# Designing a nanobody against tRNA pseudouridine synthase

The target was a tRNA pseudouridine synthase from Flavobacteriaceae.

Target sequence: MACPEEVDLNHRLKTNKLRYFIELSYNGKNYHGWQIQPNAISIQEVLEQVLTTLLRTRIGVVGAGRTDAGVHATQIFAHFDSENSLDEKEFVYKLNSILPKTIVVANVSSV

Starting nanobody, numbered sequentially along its chain: DVQLQASGGGSVQAGGSLRLSCVASQNISSFFLLGWYRQVPGSQRERVALILKDYTDAAGSVEGRFTISRDNAKNSIYLQMNNLKPEDSAVYYCRAVGDYSYWGQGTQVTVSS

Computed backbone of the complex, before any changes:
Amino acid sequence: MACPEEVDLNHRLKTNKLRYFIELSYNGKNYHGWQIQPNAISIQEVLEQVLTTLLRTRIGVVGAGRTDAGVHATQIFAHFDSENSLDEKEFVYKLNSILPKTIVVANVSSV
Amino acid sequence: DVQLQASGGGSVQAGGSLRLSCVASQNISSFFLLGWYRQVPGSQRERVALILKDYTDAAGSVEGRFTISRDNAKNSIYLQMNNLKPEDSAVYYCRAVGDYSYWGQGTQVTVSS
């Protein structure tokens, strides 16, 4: 078992990443829910691929909640970790420029 | 429904090169994601390289050796594979993602030492 100082240092190295909260909405009829599934595309897979491409390292996304945002739209809150700080407004713009038009990111903010 | 036809696989010695091609049955400029994946028997299909809009990305194991590209006029996606290694041996699948995810039939690449 590592000593308290060793564990604390390892924790800080593991959490040296910055956590970001992301709010998005999507048209649910074109997607197979949030979870990644082998034969269908999910919002999670789309978002993870875009984030991985933009940040040039493997990015996992964790869902935090969903609500209905309209008659046929769903709002999702999720989080991911980044090794570098992001210009939040610029990053929202970049995400929306790449994402399919059925997905819109409303906000990215540090937690 | 979208059909993808992969080709260009074959046998090559280590250090050699191959170029994979994938022809789509409809305009590829409409897809959000275009890519190449590979699979060895008994393993999950793994990402090799992909295009999202004007961005490209490649797995670390092939970075600098493999280049993904596309030709919208020919509805084609390419994978240029240089400095091939035996561990690159796999079935290579092209993929196009829009409203749905579509896969090609695969093309075998075999690299002998």

All structures and binding effects here were computed, and experiments might show something different.

## Design 1

Phe32Trp, in the nanobody's CDR1 loop, was predicted to bind far more tightly than the starting reference. Both rings lay against target Val46, Val50 and Pro100, but tryptophan added a hydrogen bond to the backbone of target Ile98. Its indole NH, which phenylalanine lacks, probably helped anchor the ring in this hydrophobic patch. Elsewhere, binder Leu50 met target Gln49, binder Lys53 bonded to the backbone of target Leu99, and binder Leu52 left target Thr53. This design became the reference.

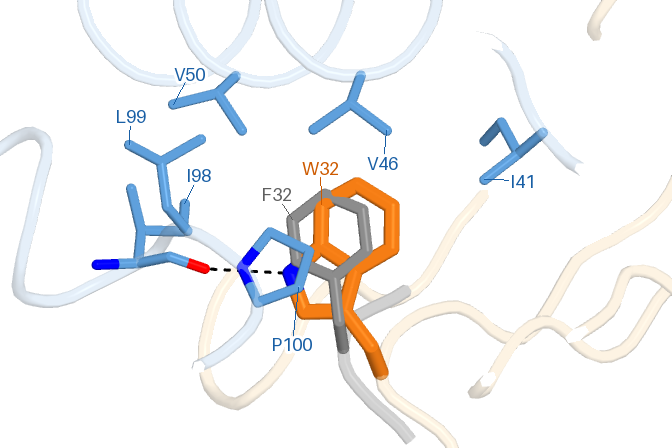
Phe32Trp, with the old side chain gray, the new one orange, and target residues including Val46, Val50, Ile98 and Pro100 blue. Here and below, any dashes link polar atoms that lie close in one sampled model; the text goes by what most predictions agree on, which may be fewer bonds.

## Design 2

Tyr55Ile/Asp99Ser/Ser101Arg came out behind in the prediction and was dropped. In CDR3, Ser99 exchanged a hydrogen bond to target Asn30 for a backbone bond to target Ile41, while Arg101 added contacts including a salt bridge to target Glu45. In CDR2, Ile55 kept target Ile98 but lost Thr53 and Leu54. That lost packing may have outweighed the new polar contacts, although the replacements were not separated.

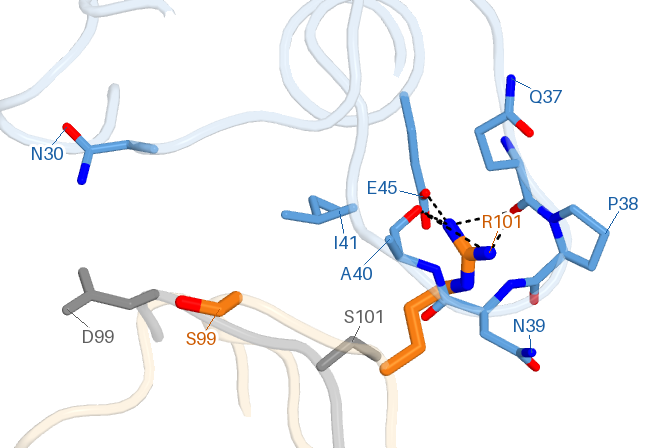
Ser101Arg and Asp99Ser with target Asn30, Asn39, Ile41 and Glu45.

## Design 3

With Lys53Arg in CDR2, predicted affinity fell sharply, and the reference stayed. Arginine preserved lysine's charge, its contact with target Ile98 and its hydrogen bond to the backbone of target Leu99. It even added a bond to the Ile98 backbone, so the contacts did not explain the loss.

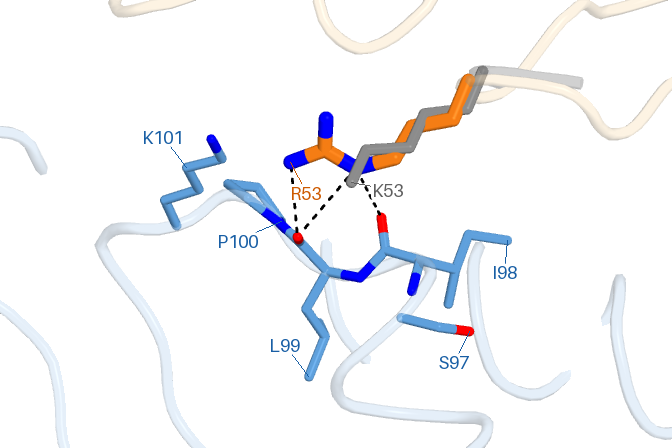
Lys53Arg with target Ile98, Leu99 and Pro100.

## Design 4

Tyr55Leu was predicted to be neutral and was not kept. Leucine still rested against target Thr53 and Ile98 but no longer reached Leu54. Binder Leu52 regained target Thr53, while binder Leu50 lost target Gln49. An aromatic ring therefore seemed dispensable at binder position 55.

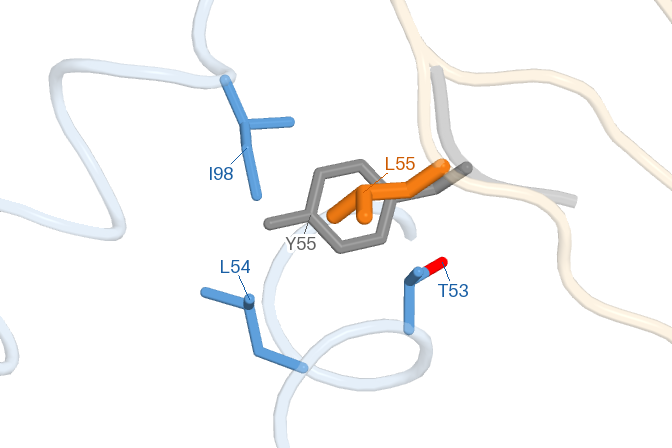
Tyr55Leu with target Thr53, Leu54 and Ile98.

## Design 5

Trp32Tyr/Leu52Asn/Asp57Tyr was predicted to be strongly deleterious and was discarded. In the reference, binder Trp32 covered the hydrophobic patch, Leu52 touched target Gln49 and Ile98, and binder Asp57 hydrogen-bonded to that glutamine. The variant had no reliable bound arrangement. A polar amide in place of leucine plausibly suited this surface poorly, but any of the replacements could have contributed.

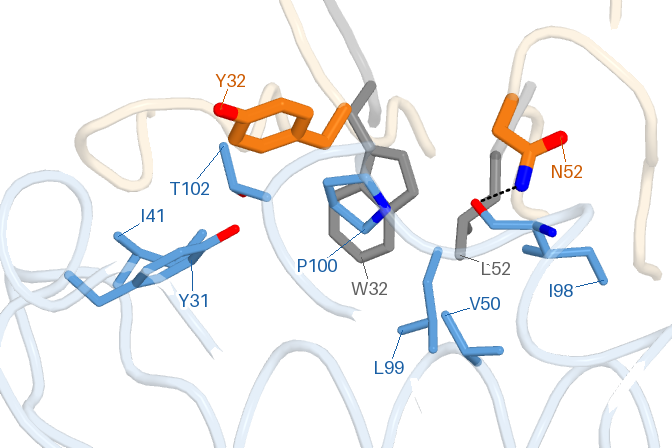
Trp32Tyr and Leu52Asn with target Val50, Ile98 and Pro100.

## Design 6

Lys53Arg/Ala58Tyr/Asp99Glu came out ahead in the prediction and became the reference, with Trp32 retained. Binder Arg53 again bonded to the target backbone at Ile98 and Leu99, while Tyr58 in CDR2, like alanine, made no lasting contact. In CDR3, Glu99 lost the hydrogen bond to target Asn30 and only grazed it and target Ile41. Binder Asp57 gained a hydrogen bond to target Thr53. Since Lys53Arg alone had fared badly, its effect apparently depended on context, and no single replacement could take the credit.

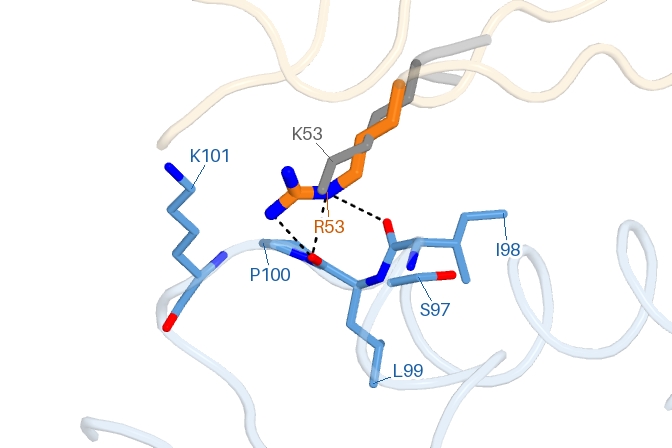
Lys53Arg beside target Ser97, Ile98 and Leu99.

## Design 7

Predicted affinity fell steeply with Tyr55Asn/Asp57Glu/Arg95Lys, which was set aside. Binder Tyr55 had covered target Leu54 and Ile98 and bonded to target Ser97. Binder Asp57 had held target Thr53, and Arg95 in CDR3 had formed a salt bridge with target Glu45. The variant could not be placed with confidence. All charges were preserved, which suggested that side-chain shape and reach mattered.

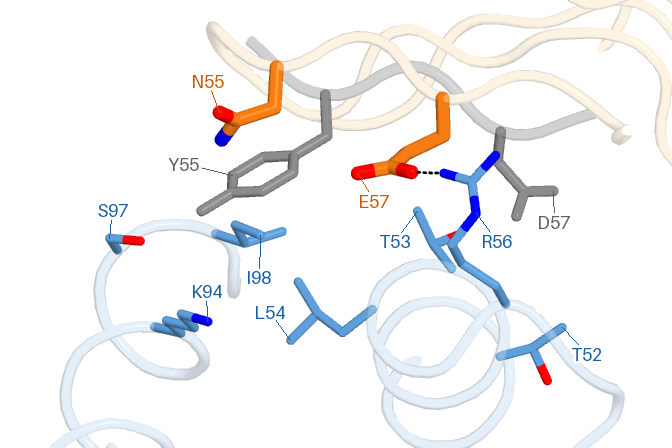
Tyr55Asn and Asp57Glu with target Thr53, Leu54, Ser97 and Ile98.

## Design 8

Leu52Ile/Tyr55Lys/Tyr100Leu came out about level in the prediction, leaving the reference unchanged. Binder Ile52 maintained the contact with target Ile98. Binder Lys55 lost the bond to target Ser97 but lay along target Thr53, Leu54 and Ile98, its hydrocarbon stem presumably standing in for the ring. In CDR3, Leu100 gave up tyrosine's contact with target Ala40.

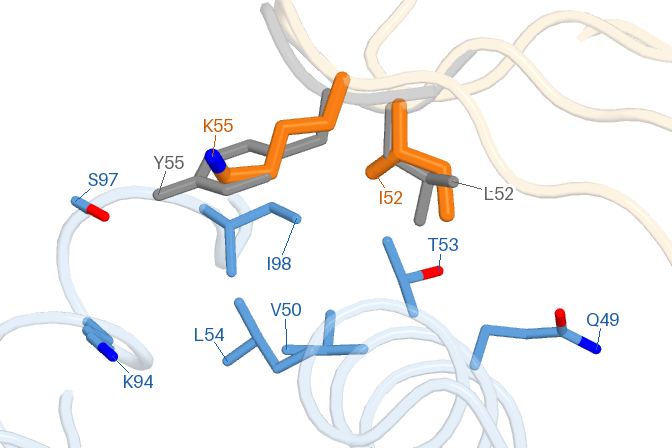
Tyr55Lys and Leu52Ile with target Thr53, Leu54 and Ile98.

## Design 9

Trp32Leu was predicted to bind far more weakly and was rejected. Tryptophan had spanned target Ile41, Val46, Val50 and Pro100 while bonding to the Ile98 backbone. With leucine, no dependable complex emerged. Hydrophobicity alone seemed insufficient, probably because this site called for a broad, flat side chain.

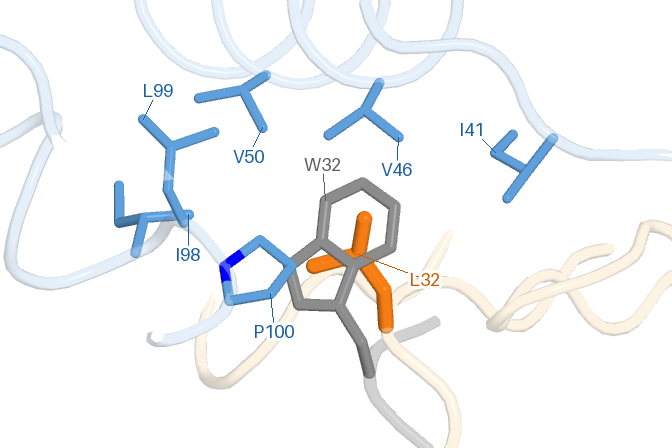
Trp32Leu with target Ile41, Val46, Val50 and Pro100.

## Design 10

Leu52Thr, in CDR2, came out far behind in the prediction and was not carried forward. Threonine still touched target Ile98, but binder Asp57 lost its hydrogen bond to target Thr53. The smaller, more polar side chain may have covered the hydrophobic surface less well and unsettled the nearby bond.

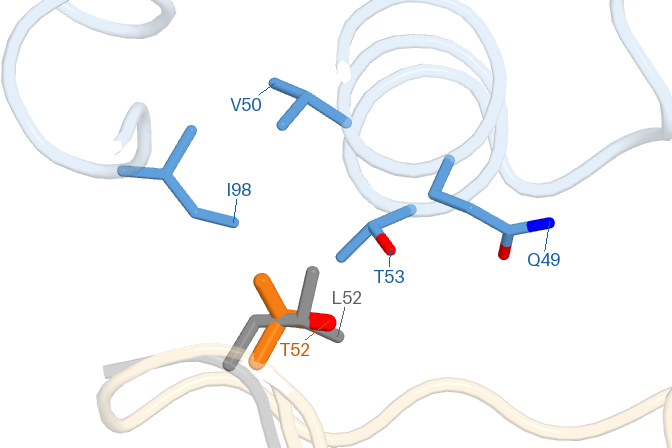
Leu52Thr with target Val50, Thr53 and Ile98.

## Design 11

Arg53Ser/Gly98Ala/Ser101Gly was predicted to bind worse, so the reference stood. Binder Ser53 only brushed target Ser97 and Ile98, losing arginine's hydrogen bonds to the target backbone. The CDR3 positions 98 and 101 stayed in marginal contact with target Ile41 and Asn39, respectively. Serine's short reach was a plausible cause, though it was not tested alone.

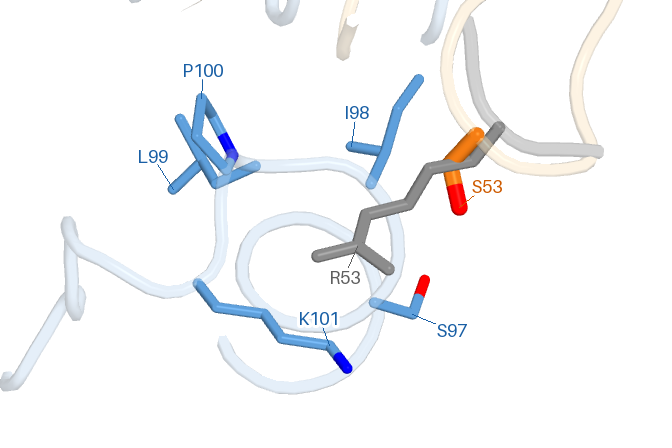
Arg53Ser with target Ser97, Ile98 and Leu99.

## Design 12

For Trp32Met/Arg53Leu/Gly98Met, predicted affinity fell greatly, and the design was dropped. Its position on the target was uncertain. Neither binder Met32 nor Leu53 could donate the side-chain hydrogen bonds that their predecessors had made to the target backbone. Binder Met98 also added bulk where glycine had just skimmed target Ile41. Any of these changes might have hurt.

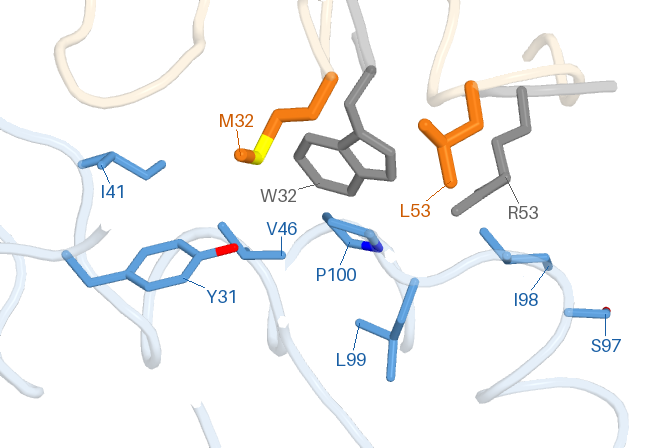
Trp32Met and Arg53Leu with target Val46, Ile98, Leu99 and Pro100.

## Design 13

Leu50Ile/Leu52Ala/Gly98Tyr was predicted to bind much worse and was discarded. The CDR2 residues Leu50 and Leu52 had rested on target Gln49 and Ile98, respectively, but the variant gave no trustworthy contacts to compare. A cost from shrinking binder residue 52 would agree with design 10, although the other replacements could also have mattered.

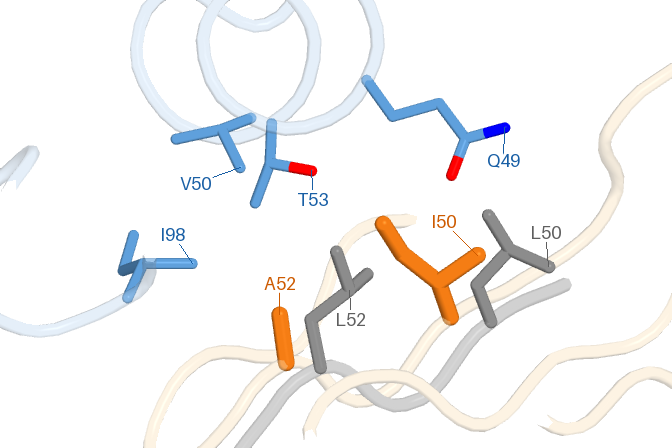
Leu52Ala and Leu50Ile with target Gln49, Val50 and Ile98.

## Design 14

Trp32Phe/Tyr55Arg/Tyr100Leu came out far behind in the prediction, and the reference remained. Binder Phe32 kept target Val46 and Pro100 but lost Ile41, Val50 and the bond to Ile98. Binder Arg55 lay across target Thr53, Leu54 and Ile98, and binder Leu100 touched target Asn39 instead of Ala40. Binder Asp57 lost its bond to target Thr53, and framework Glu63 its salt bridge to target Arg56. Given design 1, removing tryptophan probably contributed.

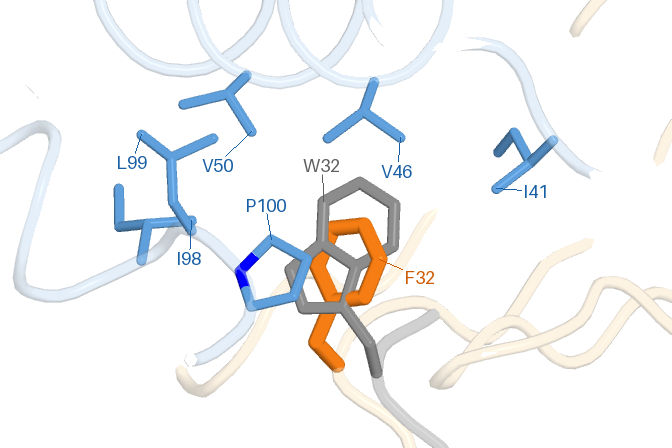
Trp32Phe with target Val46, Val50, Ile98 and Pro100.

## Design 15

Asp57Glu, in CDR2, was predicted to be highly deleterious and was not kept. Aspartate had sat snugly against target Thr53 and hydrogen-bonded to it. Glutamate scarcely met that residue, and the nanobody shifted on the target. With the charge unchanged, the extra methylene probably spoiled a close fit.

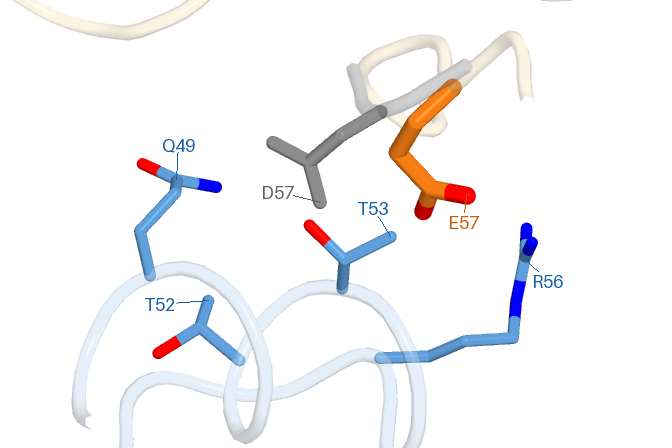
Asp57Glu with target Gln49, Thr53 and Arg56.

## Design 16

With Leu52His/Gly98Tyr/Tyr100Pro, the nanobody was predicted to bind far more weakly, and the reference held. No convincing binding geometry was found. Histidine brought polarity where binder Leu52 had met target Ile98. In CDR3, losing a glycine near target Ile41 and placing proline near target Ala40 may have distorted the loop. These effects could not be separated.

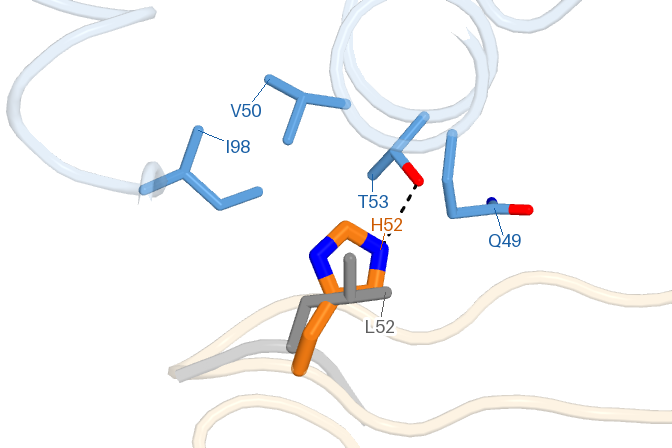
Leu52His with target Val50, Thr53 and Ile98.

## Design 17

Leu33Ala, in CDR1, made predicted affinity fall sharply and was rejected. Leucine had only grazed target Gln49, and alanine made no stable contact. Binder Leu52 and Tyr55 gained contacts with target Val50 and Thr53, respectively, but the hydrogen bonds from binder Tyr55 to target Ser97 and binder Asp57 to target Thr53 disappeared. Leu33 may thus have acted indirectly, by supporting CDR2.

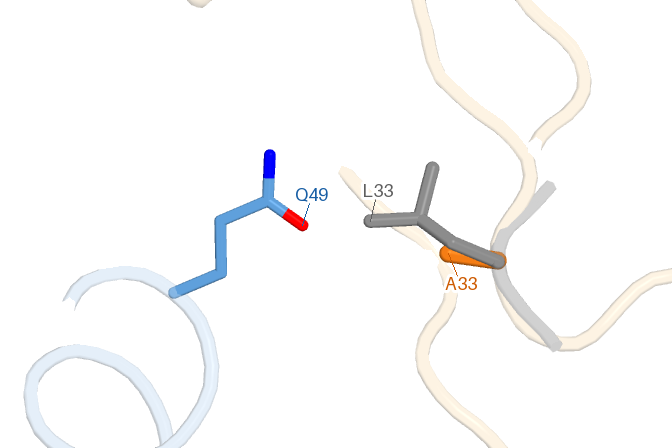
Leu33Ala with target Gln49.

## Design 18

Ser30Asn/Tyr55Val/Asp57Thr was predicted to be deleterious and was set aside. Position 30 in CDR1 had no persistent contact before or after. Binder Val55 reached only target Ile98, and binder Thr57 touched target Thr53 without a hydrogen bond. Binder Arg53 also lost its bond to target Ile98. As with isoleucine in design 2, a beta-branched residue at binder position 55 may have covered too little surface.

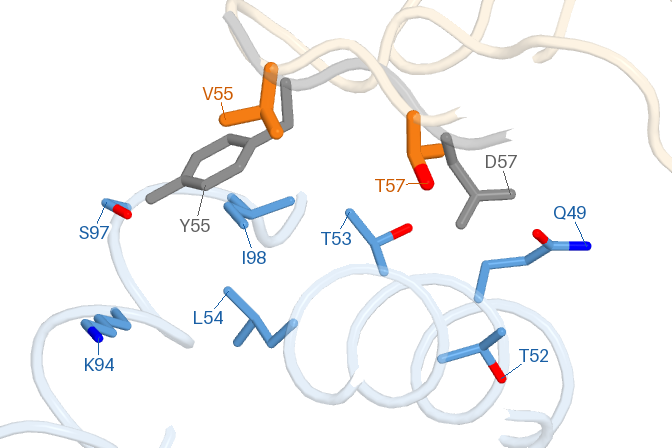
Tyr55Val and Asp57Thr with target Thr53, Leu54, Ser97 and Ile98.

## The final design and the target's preferences

Design 6 was the best overall, carrying Phe32Trp/Lys53Arg/Ala58Tyr/Asp99Glu. It was predicted to bind far more tightly than the starting nanobody, with moderate confidence in the modelled interface.

Final sequence: DVQLQASGGGSVQAGGSLRLSCVASQNISSFWLLGWYRQVPGSQRERVALILRDYTDYAGSVEGRFTISRDNAKNSIYLQMNNLKPEDSAVYYCRAVGEYSYWGQGTQVTVSS

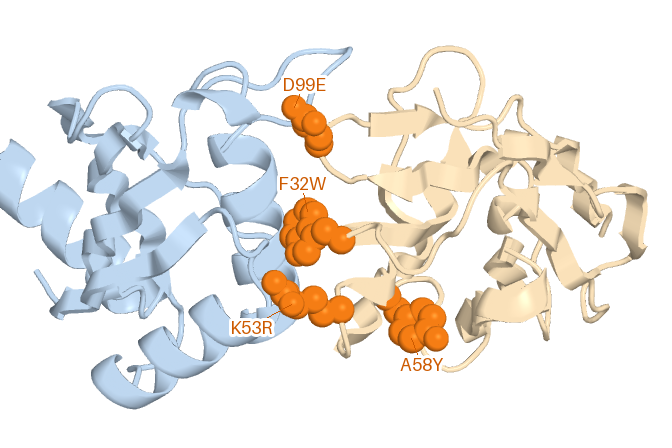
The final complex, with the target pale blue, the nanobody pale orange and the side chains that differ from the start as orange spheres.

Above all, the predictions favored tryptophan at binder position 32, where it covered target Ile41, Val46, Val50 and Pro100 and bonded to the Ile98 backbone. Phenylalanine and leucine were both much poorer there.

In CDR2, they favored a substantial aliphatic residue at 52, leucine or apparently isoleucine, against target Ile98, and a short aspartate at 57 against target Thr53. Binder position 53 reached the target backbone with a long hydrogen-bond donor, although arginine came out ahead of lysine only alongside Ala58Tyr/Asp99Glu. Binder position 55 was more tolerant, accepting tyrosine, leucine or, in combination, lysine. Salt bridges from binder Arg95 to target Glu45 and binder Glu63 to target Arg56 were also present, but neither was tested alone.

The predictions argued against shrinking binder residue 52 or making it polar, lengthening Asp57, and trimming Leu33 despite its slight direct contact. Less certainly, they also disfavored short or beta-branched side chains at binder position 55.